Client: How does my starting minibinder sit on NikM, the transmembrane subunit of a nickel transport complex?

Target: MKKISVLMMLLTLSISSAFAHALWIETASTGKKGQPQEVKVFFGEYEGREPDSAKKWFSNLKEFSLVLTAPDGRTKVLKATPDLLCYKTTFTPDQDGSYILSIVHEVKDIYENAKIEYYAFANVAVGNTPKVNAAFPANALFSFRPEQPVLKVGEAITHAIVYNKAPFATQKLSIVLPDNKKEEPKTDTKGKFVFKPAQSGNYFLEAFAEDKTPGKLGEKNYDKVWHVTTYFIAVN

Starting design: SEPISYDELYQQAAALLREMGATEAQMRELEVVFEEGRDDPERLHFELTMLAHRVNEQVGGTPKAKALKKEMKRRLEAFVDQ

Consultant: All structures and binding effects here are computed, not measured. The binder's third helix sets Phe46 among the target's His21, Phe43, Phe58 and Tyr111. Its fourth helix forms salt bridges with the target's Glu45, Asp52 and Lys56.

Client: The first step pairs Phe46→Tyr, in that aromatic cluster, with Glu47→Leu, which replaces a residue resting on target Tyr111. What happens?

Consultant: Predicted binding is greatly reduced, and no reliable pose emerges. The added hydroxyl may suit the cluster poorly, but either replacement could be responsible.

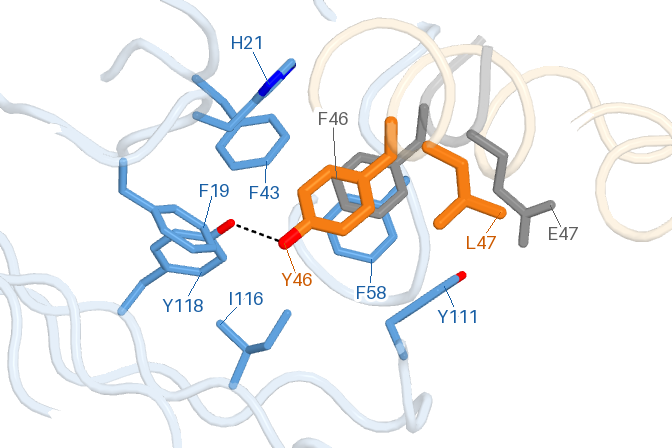
Phe46→Tyr and Glu47→Leu, with old side chains gray, new ones orange, and target residues including His21, Phe58 and Tyr111 blue. These views use one predicted model apiece and draw its polar contacts as dashes; only those that persist from model to model count as bonds in the text.

Client: What about Phe46→Asn alone, among the same four rings?

Consultant: Predicted affinity is much lower, and the binder's placement is uncertain. A small polar amide probably cannot supply the packing of a phenyl ring.

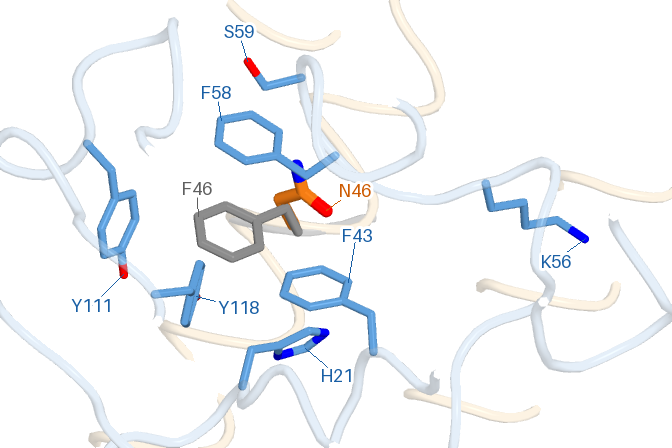
Phe46→Asn, overlaid on the earlier pose, with target His21, Phe43, Phe58 and Tyr111.

Client: Binder Arg43 lies against target Phe58 and pairs with Asp109, while binder His45 touches target Asp52. How do Arg43→Asn and His45→Lys fare?

Consultant: They reduce predicted binding. There is no dependable pose to inspect, so losing the arginine's salt bridge is only one possible cause.

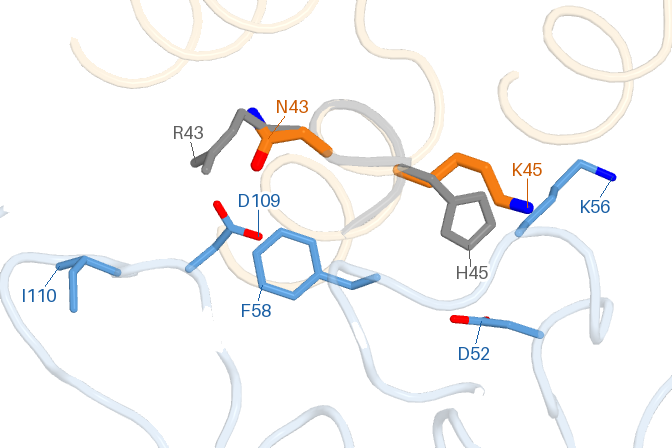
Arg43→Asn and His45→Lys, overlaid on the earlier pose, with target Asp52, Phe58 and Asp109.

Client: And Glu42→Asn with Lys73→Arg? The glutamate touches target Lys56 and pairs with Lys62; the lysine bonds to target Asp52 and the Glu50 backbone.

Consultant: Predicted binding is greatly improved, making this the best design so far. Asn42 still touches target Lys56 and hydrogen-bonds to the Trp57 backbone. Arg73 keeps the bridge to target Asp52 and bonds to the Pro51 backbone. Both may fit this loop better, though their contributions cannot be separated.

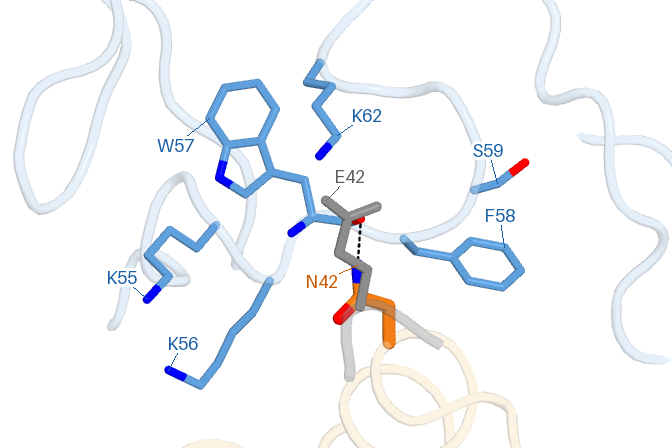
Glu42→Asn with target Lys56, Trp57 and Lys62.

Client: Building on that, what does Glu31→Trp do? This second-helix residue has no consistent target contact.

Consultant: Predicted binding is essentially unchanged. Tryptophan finds no lasting partner either, and is not kept.

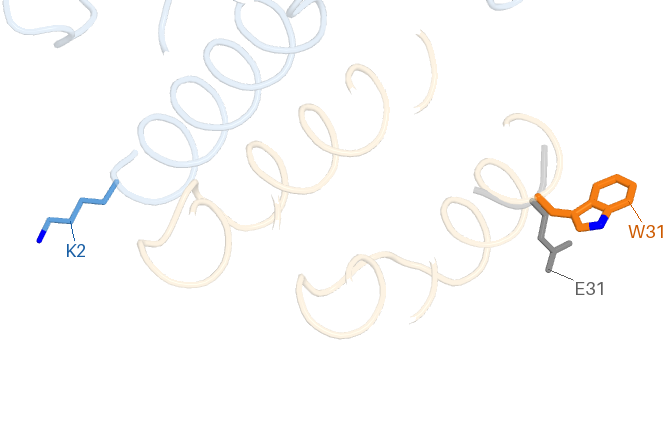
Glu31→Trp with target Lys2.

Client: What about Asn42→Phe, where the amide meets target Lys56 and the Trp57 backbone?

Consultant: That lowers predicted affinity. The ring still touches Lys56 but cannot make the hydrogen bond, a likely cost. The binder's His45 and Glu77 also lose their packing against that lysine.

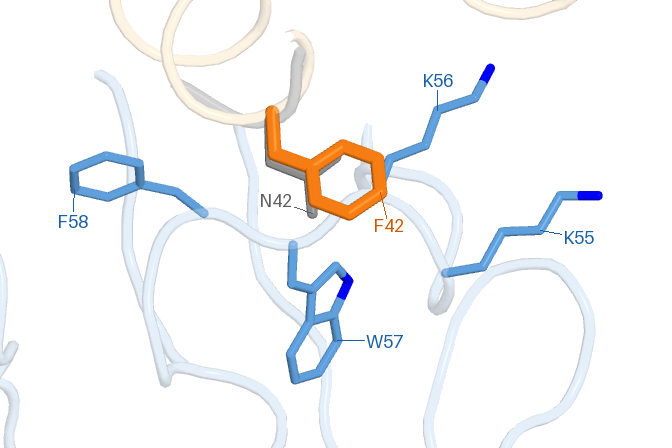
Asn42→Phe with target Lys56 and Trp57.

Client: Binder Lys69 now pairs with target Glu45 and Glu50, and binder Lys70 grazes the latter. What follows from Lys69→His and Lys70→Ile?

Consultant: Predicted binding is reduced. Both new residues make only glancing contact, and the salt bridges disappear, suggesting that this acidic patch prefers a long, positive side chain.

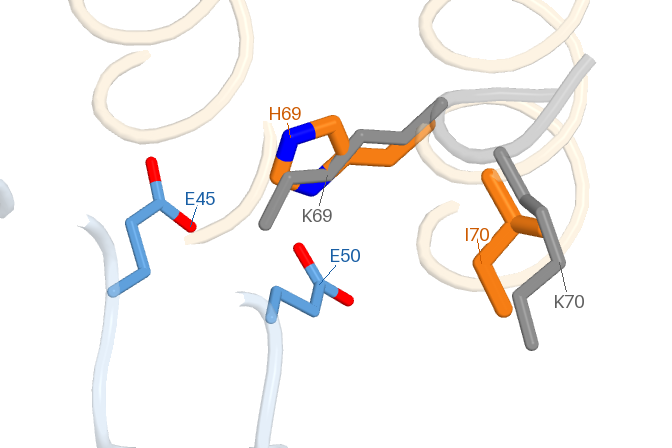
Lys69→His and Lys70→Ile with target Glu45 and Glu50.

Client: How about Glu29→Arg, in the second helix? The glutamate currently rests against target Met9.

Consultant: Predicted affinity is higher, and the replacement is carried forward. Arg29 forms a salt bridge with target Glu112. The glutamate lies near that acid in the starting design, so reversing its charge plausibly turns repulsion into attraction.

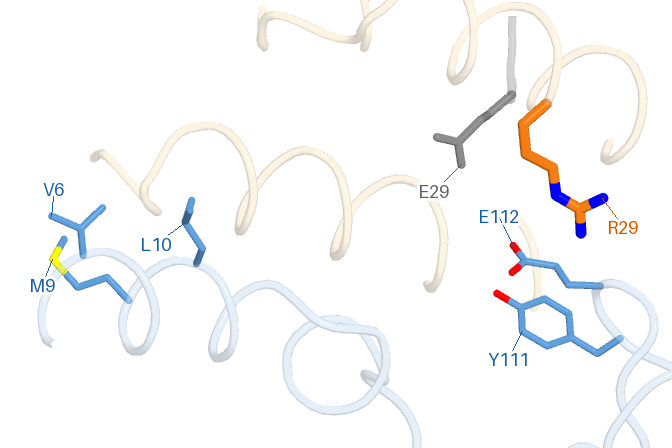
Glu29→Arg with target Met9 and Glu112.

Client: The next step combines Phe46→Trp, in the aromatic cluster, with His53→Tyr, where histidine touches target Ala18 and Ala20.

Consultant: Predicted binding is sharply reduced. Trp46 additionally reaches target Ile116, while Tyr53 keeps only target Ala20. The binder's Asn42, Arg43 and Met50 each lose a contact, so the larger rings may displace their neighbours, but neither can be blamed alone.

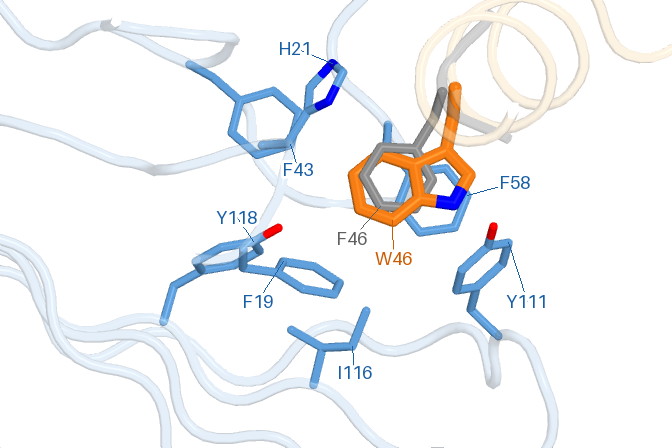
Phe46→Trp with target His21, Phe43, Phe58, Tyr111 and Ile116.

Client: And Asn42→His with Glu57→Asn? Asn42 now bonds to the backbones of target Lys55 and Trp57, while Glu57 just brushes target Ser17.

Consultant: This pair gives much lower predicted affinity. Asn57 gains a bond to the target's Ser17 backbone, but His42 loses both bonding and packing with target Trp57. That loss may matter more, as it echoes the phenylalanine result at this position.

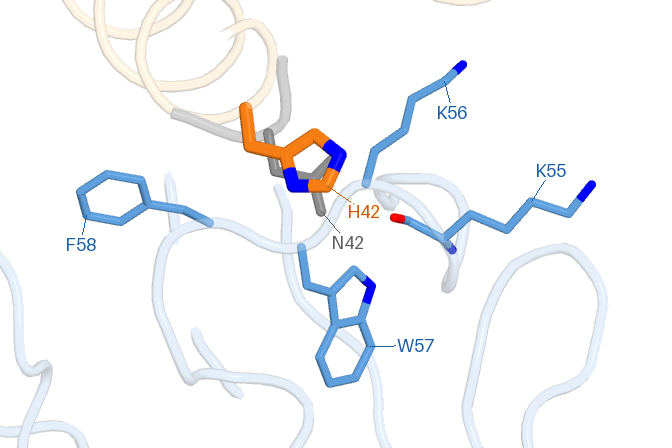
Asn42→His with target Lys55, Lys56 and Trp57.

Client: What does His53→Trp do alone, beside target Ala18 and Ala20?

Consultant: It leaves predicted binding about the same, so histidine stays. Trp53 lies against target Phe19, Ala20 and Glu45, apparently trading one set of contacts for another of similar worth.

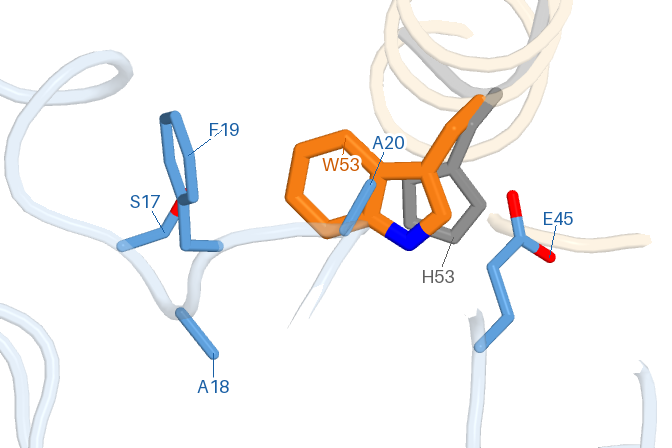
His53→Trp with target Ala18, Phe19, Ala20 and Glu45.

Client: And Arg43→Ile? The arginine touches target Phe58, pairs with Asp109 and bonds to the Ile110 backbone.

Consultant: Predicted affinity is lower. Isoleucine preserves the contact with Phe58 but neither polar interaction, so nonpolar packing alone seems a poor substitute.

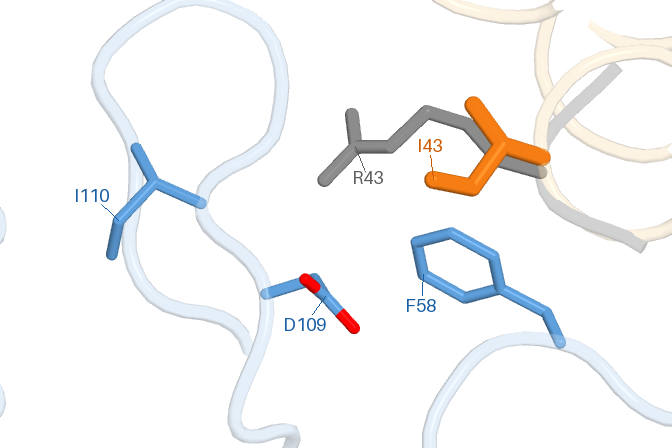
Arg43→Ile with target Phe58, Asp109 and Ile110.

Client: Binder Met50 nestles against target Phe19, Ala20, His21 and Tyr111. What happens with Met50→Glu?

Consultant: Predicted binding is improved, and this becomes the best design so far. Glutamate keeps those neighbours and adds hydrogen bonds to the target's Ala20 and His21 backbones and the His21 side chain. The site looks greasy, but seems to offer donors that a carboxylate can satisfy.

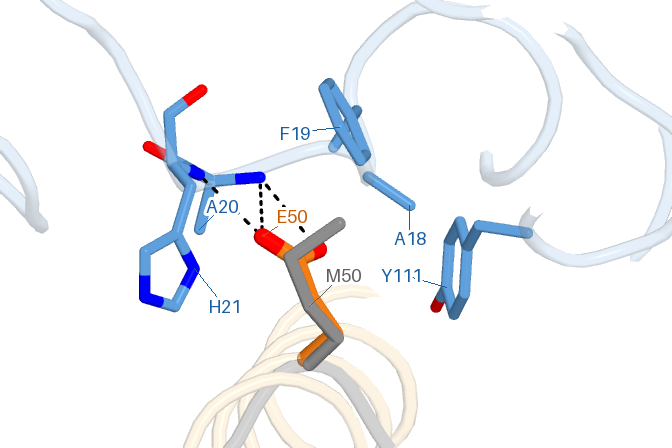
Met50→Glu with target Phe19, Ala20, His21 and Tyr111.

Client: What if that hydrogen-bonded binder residue changes again, Glu50→Ile?

Consultant: Then predicted binding is reduced. Ile50 touches only target Tyr111, and the hydrogen bonds vanish. A short, branched hydrocarbon probably lacks both the reach and the polarity for this site.

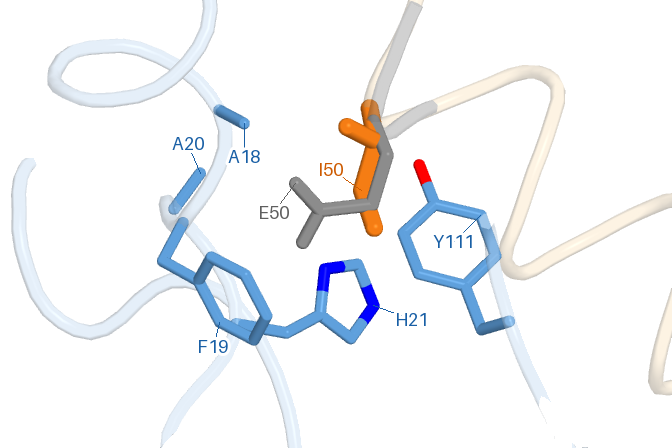
Glu50→Ile with target Ala20, His21 and Tyr111.

Client: How does Glu47→Ala fare, where the glutamate leans on target Tyr111?

Consultant: Predicted affinity is about level, and the replacement is not kept. Alanine still touches Tyr111, suggesting that the acid is dispensable. Elsewhere, binder Phe46 gains contact with target Ile116, while binder Arg43 loses its salt bridge.

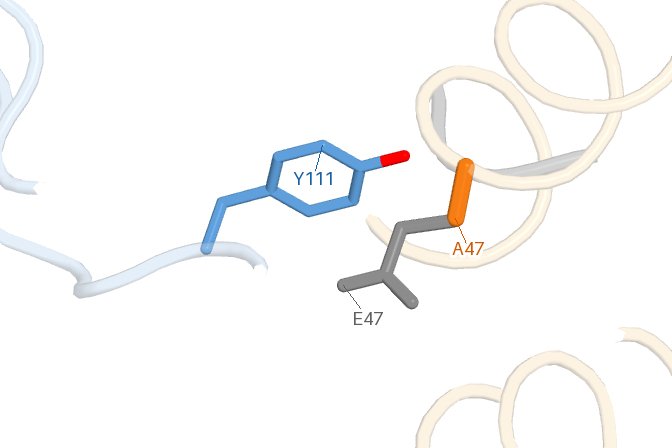
Glu47→Ala with target Tyr111.

Client: What about Asn42→Pro with His53→Arg? The asparagine holds the target's Lys55 and Trp57 backbones, and the histidine touches its Ala18 and Ala20.

Consultant: Together they greatly reduce predicted binding. Arg53 bonds to the target's Ala18 backbone and touches Phe19 and Ala20, but Pro42 retains only contact with target Lys56. The lost asparagine bonds are a likely cause, although binder Glu50 also ends up near the like-charged target Glu45.

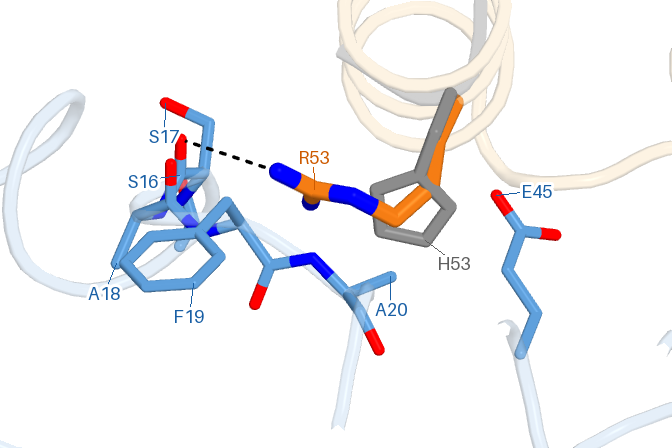
His53→Arg with target Ala18, Phe19, Ala20 and Glu45.

Client: And Glu57→Val with Glu77→Asp? Glu57 now has no stable target contact, and Glu77 only skims target Lys56.

Consultant: Predicted affinity is higher, and both are kept. Asp77 forms a salt bridge with target Lys56, while Val57 merely grazes target Ser17. Packing also shifts, with binder Thr49 meeting target His21. The new bridge is a plausible reason, but this step does not isolate it.

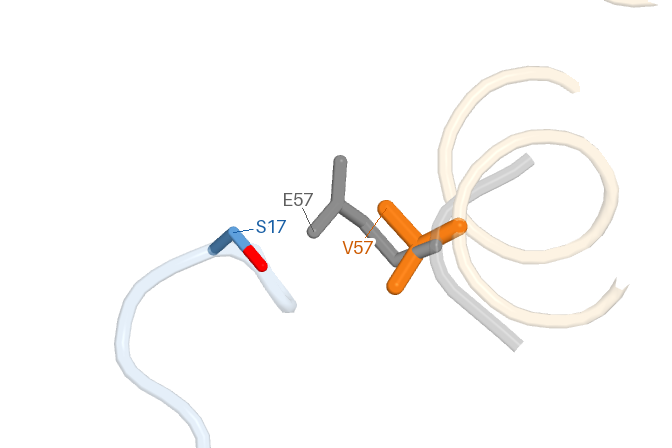
Glu57→Val with target Ser17.

Client: Which design is best overall?

Consultant: The one carrying Glu29→Arg, Glu42→Asn, Met50→Glu, Glu57→Val, Lys73→Arg and Glu77→Asp. Its predicted binding is greatly improved over the start, and its interface is modelled with confidence.

Final design: SEPISYDELYQQAAALLREMGATEAQMRRLEVVFEEGRDDPNRLHFELTELAHRVNVQVGGTPKAKALKKEMRRRLDAFVDQ

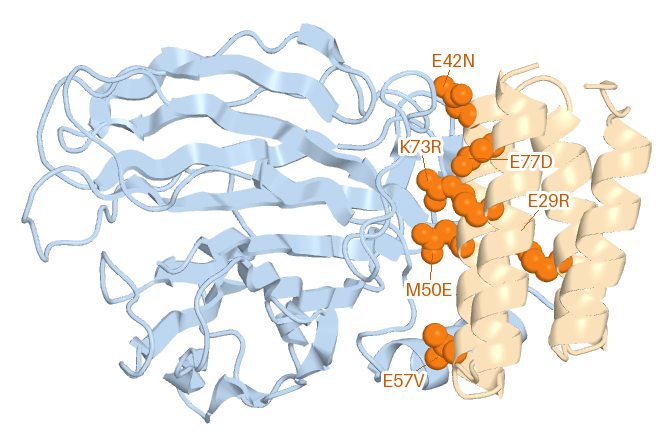
The final complex, with the target pale blue, the binder pale orange and side chains that differ from the start as orange spheres.

Client: So what does this target want from a binder?

Consultant: The predictions favor an aromatic anchor surrounded by well-placed polar groups. On the binder's third helix, that means Phe46 in the aromatic cluster, Asn42 bonding to the target's Lys55 and Trp57 backbones, Arg43 reaching target Asp109, and Glu50 bonding to target Ala20 and His21.

Around that core they favor complementary charges: binder Arg29, Lys69 and Arg73 facing target Glu112, Glu45 and Asp52 respectively, and binder Asp77 and Asp81 facing target Lys56.

They disfavor a small polar residue at binder position 46, and nonpolar replacements that give up hydrogen bonds at 42, 43 or 50. Larger rings at 46 are suspect too, though they appear only alongside other replacements. Tryptophan at 31 or 53 and alanine at 47 are tolerated, but bring no predicted gain.